Designing a minibinder against a folate-pathway diphosphokinase

The surface covered by the binder comprised a helix, nearby strands and several loops of 2-amino-4-hydroxy-6-hydroxymethyldihydropteridine diphosphokinase from Chloroflexota. The binder was a 74-residue, three-helix protein. All structures and effects on binding were computed from modelled interfaces, and none was measured.

Target: MLNKVYLSLGSNINDGIKVLTDAYYELSKLSKSPEISSFYLTKPVGFVEQPQFTNAVCRLYVDFDPFNLLARLMELQNKLGINNSFPNGPRTLDLDLICYGDIVMNTPLLKLPHPRMENRLFVLMPLMELDPVWVHPLSKKTITHLFDAAFNNQDLSEVRKVFVEK

Starting binder: MIKKYKFDEKLIKEALKKMLEFIKKYYDSDTFSDGDFFSFLKKQFPGFSSEKIVALFDILAERVEKEEKKKKKK

This is the structural model for those sequences.
């Protein structure tokens, strides 16, 4: 049985698009029908001089359980972009499991859907792009509803889509 | 492939305790990502290969699942 999963990819180094592209390439090997969203740039809070975050969401279809998938994300994050200075250093590559089918899970090591996704335009926008009919399995709110709620509290100029020629 | 590693029970219990303390401190921070579990375990066990770190994580995840089921049955 293949399970539809959504992952968040993020990087705040100067070549973030390349980092996420490389990460997606490795992630795509886990799935028969992988897909990634457009890339989105997120400005730092305030007017500080630091790299923007580059974000995307990808969709995979996998047959291993959520903890096995988490282990694969840990391994890949280490391989492609060690965040050596955690918690305060640069984030070369951040991989987060956003949702795994309709599973609702609340354990110390893994919470699904991701408990902070509802407040993150940089997750909601690319997820809405890939799956405009997505519904949160616990709250039953649509992706459009979640986006509208988050948008009312944030400025869209803080998150913008990057247009990349193929 | 992960099954080829075996860990003694004392190491598993210590690793689990440290992992849960790490989660309590950092899981809800804006800078935490799911992949940071690897960096944490690698720092605790710098002599372990990446494959061995992943195998340890799988065992810890099984222990967390088992303990959560016990709590629900009480």
């Amino acid at each position: 049985m293949l399970n539809k999963v959504y992952l968040s990819l993020g990087s705040n180094i100067n070549d973030g698009i390349k980092v996420l592209t490389d990460a997606y390439y490795e992630l795509s090997k886990l799935s028969k029908s992988p897909e990634i969203s457009s890339f989105y740039l997120t400005k730092p809070v305030g007017f500080v001089e630091q790299p923007q975050f580059t974000n995307a969401v990808c969709r995979l279809y996998v047959d291993f359980d959520p903890f096995n998938l988490l282990a694969r994300l840990m391994e890949l994050q280490n391989k492609l972009g060690i965040n050596n200075s955690f918690p305060n250093g640069p984030r070369t590559l951040d991989l987060d499991l956003i949702c795994y089918g309709d599973i609702v899970m609340n354990t110390p090591l893994l919470k699904l859907p991701h408990p902070r996704m509802e407040n993150r335009l940089f997750v909601l926008m690319p997820l809405m792009e890939l799956d405009p009919v997505w519904v949160h399995p616990l709250s039953k709110k649509t992706i459009t509803h979640l986006f509208d709620a988050a948008f009312n509290n944030q400025d869209l100029s803080e998150v913008r889509k990057v247009f990349v020629e193929k | 492939m992960i099954k080829k590693y075996k860990f003694d029970e004392k190491l598993i219990k210590e690793a689990l305790k440290k992992m849960l303390e790490f989660i309590k401190k950092y899981y809800d921070s804006d800078t935490f990502s799911d992949g940071d579990f690897f960096s944490f375990l690698k720092k605790q066990f710098p002599g372990f290969s990446s494959e061995k770190i992943v195998a340890l994580f799988d065992i810890l995840a099984e222990r967390v699942e088992k303990e959560e089921k016990k709590k629900k049955k009480k």

Each mutant was made from the best design so far, the current lead, and compared with it. Edited residues belong to the binder; three-letter names denote target residues unless marked otherwise.

1. The edits were aspartate 34 to leucine, aspartate 58 to glutamate and alanine 61 to leucine. Aspartate 34 lay against Leu70 and the like-charged Asp96, aspartate 58 grazed Asn68 and Ala71, and alanine 61 touched Phe67. The mutant was expected to be a far stronger binder and became the current lead. In a shifted pose, leucine 34 met Leu70, Leu73, Met74 and Leu95, leucine 61 met Leu70, Ala71 and Leu109, and glutamate 58 met Ala71 and Glu75. Better hydrophobic packing and relief of repulsion at Asp96 probably contributed.

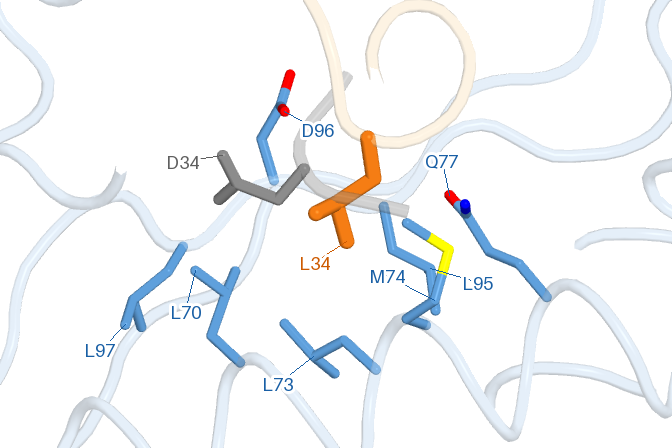
Aspartate 34 to leucine near Leu70, Leu73, Met74 and Asp96, with the old side chain gray, the new one orange and target residues blue. Dashes in these pictures mark polar contacts in a single prediction; the text counts only contacts that most of the models share.

2. This mutant combined methionine 19 to phenylalanine, leucine 34 to isoleucine, glutamate 58 to leucine and leucine 60 to isoleucine. Positions 19 and 60 had touched Leu109, the latter only faintly, while 34 sat among the target's leucines and 58 by Ala71 and Glu75. By the model, it was less likely to bind. Positions 19 and 34 kept their partners, 58 retained only Ala71, and 60 lost contact. These small differences did not identify a cause.

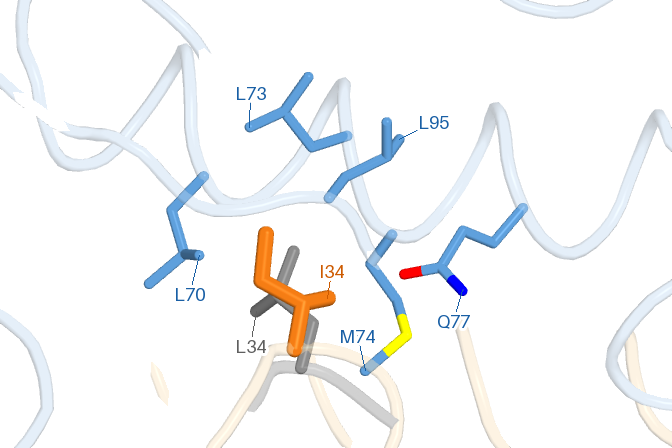
Leucine 34 to isoleucine among Leu70, Leu73, Met74 and Leu95.

3. Methionine 19 to phenylalanine, beside Leu109, was joined by leucine 34 to glutamine and valine 54 to serine. Both of the latter sites had touched Met74, with the valine also reaching Glu75 and Asn78. A weaker binder was expected. The pose shifted, glutamine 34 hydrogen-bonded to the Leu97 backbone and serine 54 to Glu75, and both left Met74. The new bonds apparently did not repay the lost nonpolar packing.

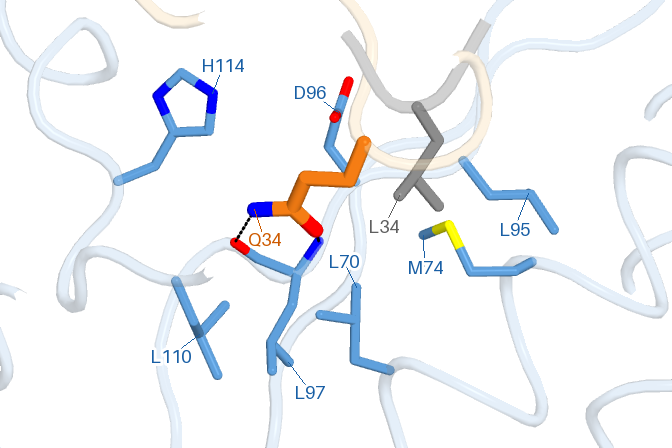
Leucine 34 to glutamine near Leu70, Met74, Asp96 and Leu97.

4. Next came aspartate 30 to tyrosine, leucine 34 to glutamate and leucine 60 to valine. The old residues had provided a backbone hydrogen bond to Arg120, packing around Leu70 and Met74, and a faint touch on Leu109, respectively. The model rated binding far less likely and found no reliable pose. Placing a charge in the hydrophobic patch was a plausible cause, though it was not tested alone.

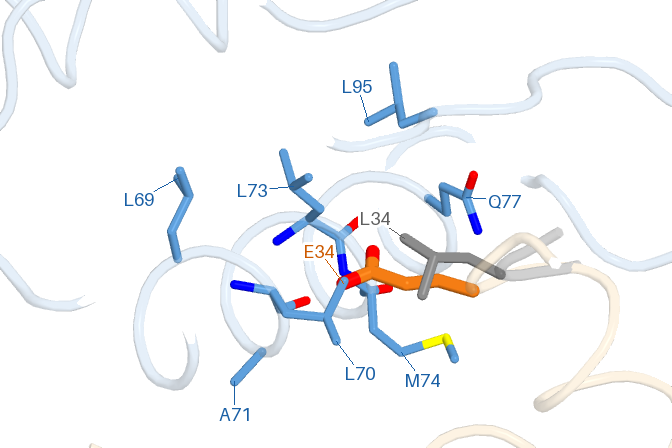
Leucine 34 to glutamate, overlaid on the earlier pose near Leu70, Leu73 and Met74.

5. Two edits swapped aromatic and aliphatic side chains: phenylalanine 38 to leucine, at Met74, and leucine 61 to phenylalanine, at Leu70, Ala71 and Leu109. The mutant was expected to be a much weaker binder. It could not be placed with confidence. A ring may have been too bulky at 61, but the edit at 38 could also have mattered.

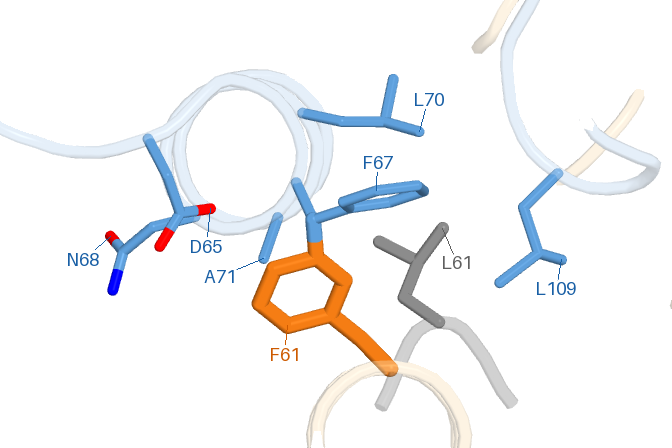
Leucine 61 to phenylalanine near Phe67, Leu70, Ala71 and Leu109.

6. The edits were threonine 31 to serine and glycine 35 to serine. The threonine had brushed Arg120, and the glycine Gln77 and Asp94. By the model, this mutant was more likely to bind, and it became the current lead. Serine 35 hydrogen-bonded to both Gln77 and Asp94, while serine 31 only brushed Arg116. A small hydroxyl group seemed well suited to this polar border of the hydrophobic patch.

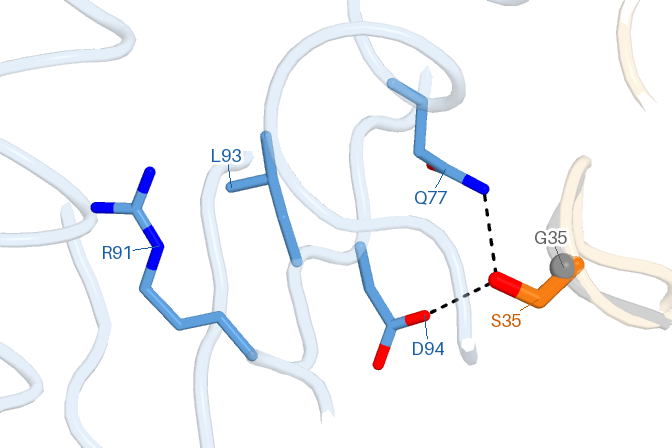
Glycine 35 to serine beside Gln77 and Asp94.

7. This mutant carried serine 29 to isoleucine, phenylalanine 38 to lysine, glutamate 58 to alanine and glutamate 65 to tyrosine. Their former partners were, in order, Arg116, Met74, Ala71 with Glu75, and Phe67 with Asp65. Expected binding was about the same, so the current lead stayed. Lysine 38 kept Met74 and hydrogen-bonded to Asn78, and two like-charge pairings disappeared. Position 29 lost its contact, however, and the binder's Ser35 lost its bond to Asp94, so gains and losses may have cancelled.

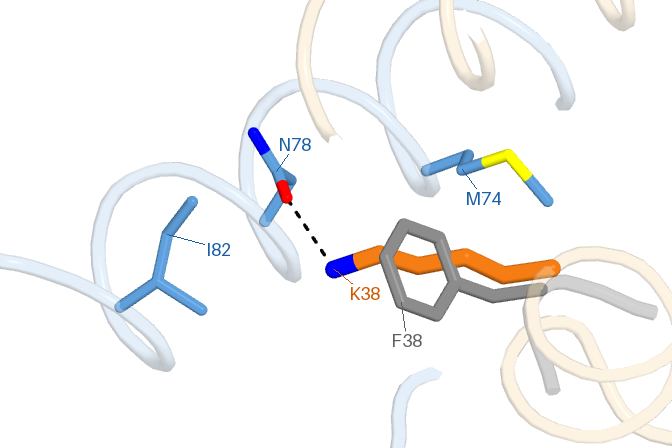
Phenylalanine 38 to lysine near Met74 and Asn78.

8. Serine 29 to tyrosine was paired with phenylalanine 57 to glutamine. The serine's backbone had bonded to Arg116, and the ring had rested on Met74. A far weaker binder was expected. The pose changed, leaving tyrosine 29 without a steady partner and glutamine 57 on Leu109. Since position 29 had already lost its contact without net harm in mutant 7, removal of the ring was the likelier cause.

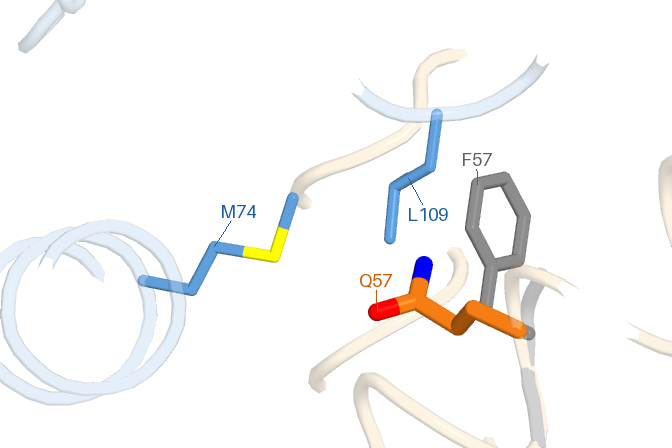
Phenylalanine 57 to glutamine near Met74 and Leu109, with the old binder overlaid on the new pose.

9. The edits were phenylalanine 37 to tyrosine and valine 64 to alanine. Both residues had touched Leu109, and the valine also Phe67. This mutant was expected to be a stronger binder and took over as the current lead. Tyrosine 37 kept its packing and added a hydrogen bond to the Leu109 backbone, while alanine 64 retained only Leu109. The binder's Leu16 now reached Leu109 too. The new bond and a closer fit around that loop may both have helped.

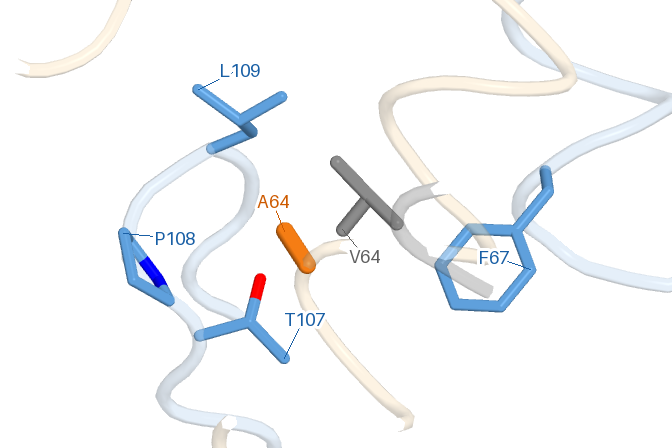
Valine 64 to alanine near Phe67, Pro108 and Leu109.

10. Alanine 15 to glutamine altered a site with no steady contact, and glutamate 68 to lysine altered one resting on Pro108. Binding became far less likely, by the model. The binder adopted another pose, in which neither new residue held the target. The one lost contact hardly explained so large an effect.

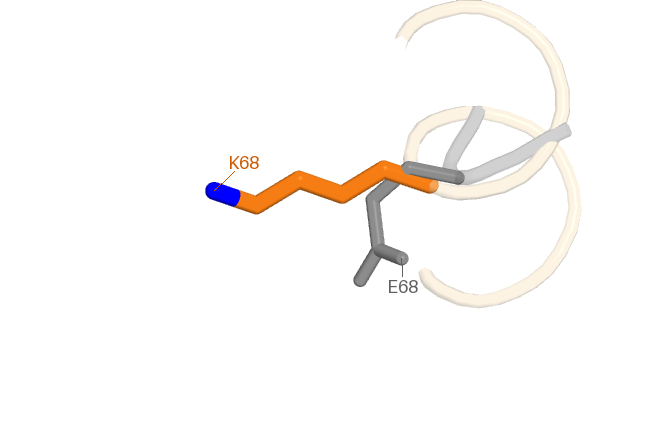
Glutamate 68 to lysine, with the old binder overlaid on the new pose and no target residue close enough to draw.

11. Methionine 19 to phenylalanine, at Leu109, accompanied glutamate 65 to lysine, at Phe67 and Thr107. The mutant was expected to be a much weaker binder. Lysine 65 formed a salt bridge with Asp65 but left Thr107, and although phenylalanine 19 still touched Leu109, the binder's Leu16 no longer did. All three mutants with phenylalanine 19 had fared worse, suggesting crowding there, but it never appeared alone.

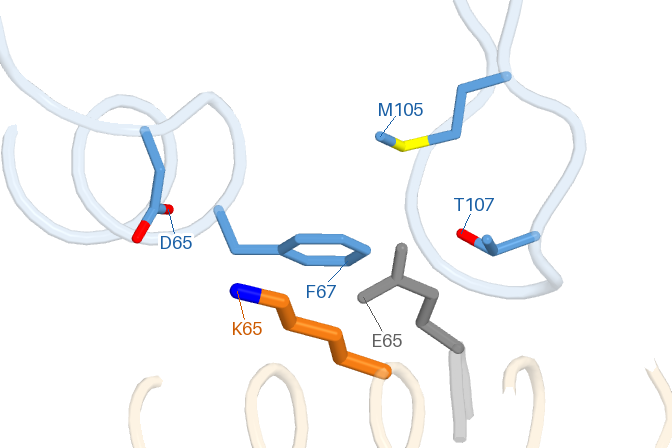
Glutamate 65 to lysine near the target's Asp65, Phe67 and Thr107.

12. The edits were methionine 19 to leucine, tyrosine 27 to glycine, serine 29 to proline and glutamate 51 to lysine. The methionine had touched Leu109, the tyrosine had no steady partner, the serine grazed Arg116, and the glutamate lay near the like-charged Glu75. The model found this mutant more likely to bind, making it the current lead. Leucine 19 kept Leu109, and the repulsion at 51 vanished. Glycine and proline made no steady contacts but may have reshaped their loop, since the binder's Asp28 and Asp30 gained salt bridges with Arg116 and Lys111, respectively.

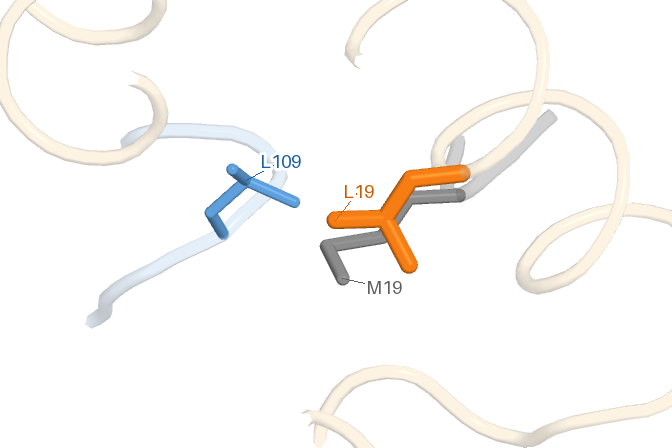
Methionine 19 to leucine beside Leu109.

13. This mutant combined serine 31 to asparagine, leucine 34 to lysine, serine 35 to isoleucine and alanine 55 to tyrosine. The serines had bonded to Arg116 and Gln77, the leucine had met Leu70, Leu73 and Met74, and the alanine had no steady partner. It was expected to be a far weaker binder. In a different pose, position 31 met Asn88, 34 met Met74 and Leu109, 35 met Met74 and Gln77, and 55 met Phe67. Charging the hydrophobic site and losing both serine bonds probably undermined the earlier arrangement.

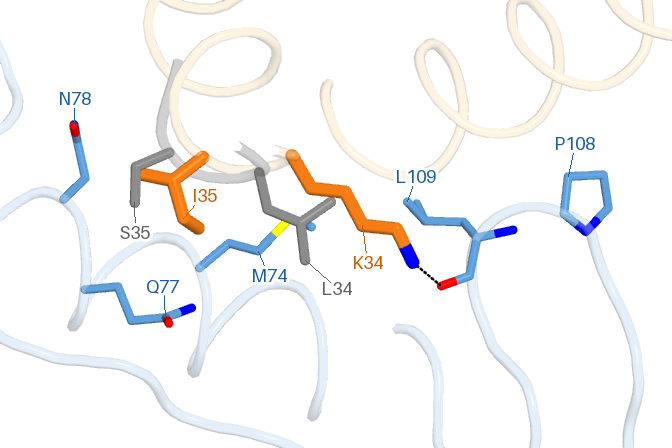
Leucine 34 to lysine and serine 35 to isoleucine near Met74, Gln77 and Leu109, with the old binder overlaid on the new pose.

14. Leucine 34 to glutamine and phenylalanine 57 to tyrosine changed two residues that shared Leu70 and Met74. By the model, the mutant was much less likely to bind. No dependable pose emerged. Both edits brought polar groups to a nonpolar surface, where shedding their water would presumably be costly.

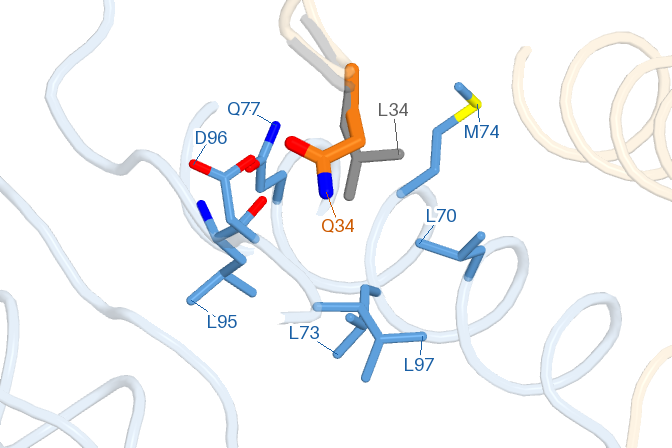
Leucine 34 to glutamine, overlaid on the earlier pose near Leu70, Leu73 and Met74.

15. The edits were leucine 16 to isoleucine, leucine 20 to methionine, leucine 60 to tyrosine and leucine 61 to isoleucine. All four leucines had touched Leu109, position 60 only lightly; 20 also met Pro108, and 61 met Phe67 and Leu70. A much weaker binder was expected, and its placement was uncertain. The replacements were largely hydrophobic, so shape probably mattered around Leu109.

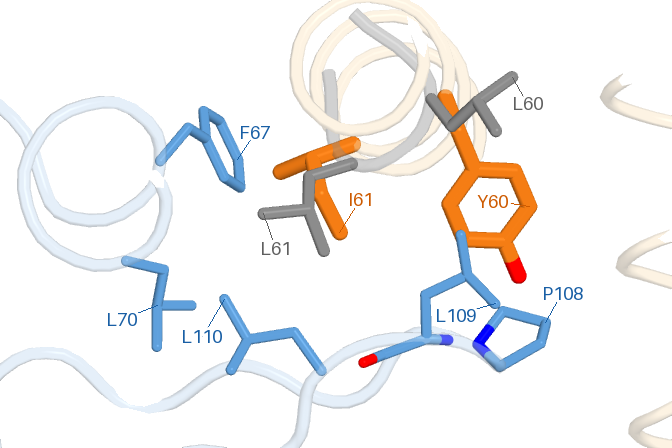
Leucine 61 to isoleucine and leucine 60 to tyrosine, overlaid on the earlier pose near Phe67, Leu70 and Leu109.

16. Isoleucine 23 to valine shortened a residue that grazed Pro108 and Leu109, and phenylalanine 57 to methionine replaced the ring on Leu70 and Met74. The model judged binding far less likely. The pose changed, valine 23 had no steady contact, and methionine 57 moved to Leu109. Together with the glutamine and tyrosine mutants, this suggested that position 57 needed a wholly nonpolar ring.

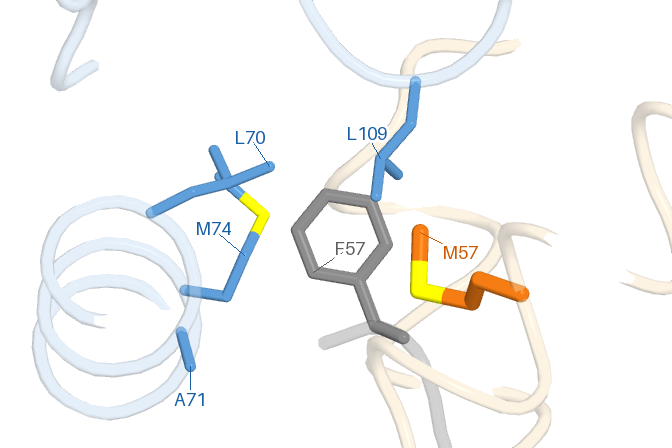
Phenylalanine 57 to methionine near Leu70, Ala71, Met74 and Leu109.

The best design was mutant 12, which carried the edits of mutants 1, 6 and 9 along with its own. It had a confidently predicted interface and was expected to be a far stronger binder than the start.

Final binder: MIKKYKFDEKLIKEALKKLLEFIKKYGDPDSFSLSDYFSFLKKQFPGFSSKKIVALFEILLERAEKEEKKKKKK

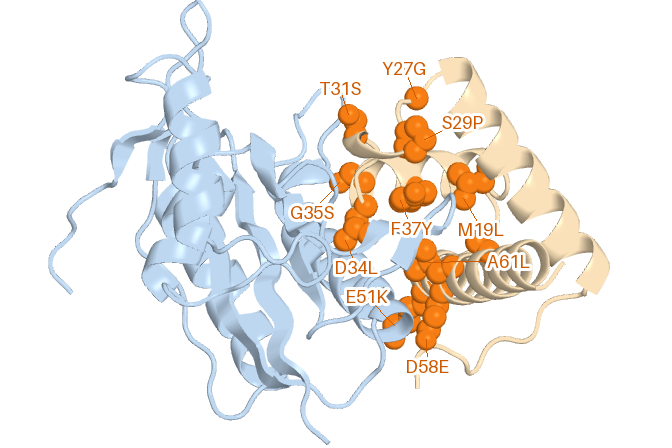
The final complex, with the target pale blue, the binder pale orange and side chains that differ from the start as orange spheres.

The predictions favored a hydrophobic centre on the target's Phe67, Leu70, Leu73, Met74 and Leu109, carried by the binder's Leu34, Phe57 and Leu61. Around Leu109, they favored leucines at binder positions 16, 19 and 20, a small residue at 64, and a tyrosine at 37 that could bond to the backbone. At the polar border, they favored the binder's Ser35 facing Gln77, and its Asp28, Asp30 and Ser31 facing Arg116 and Lys111.

The predictions argued against polar or charged residues at binder position 34, replacement of phenylalanine 57, a ring at 19, reshaping of leucine 61, and lysine at 65 or 68. Because edits always came in groups, these preferences remained inferences, best supported at positions 34 and 57, where several different replacements pointed the same way.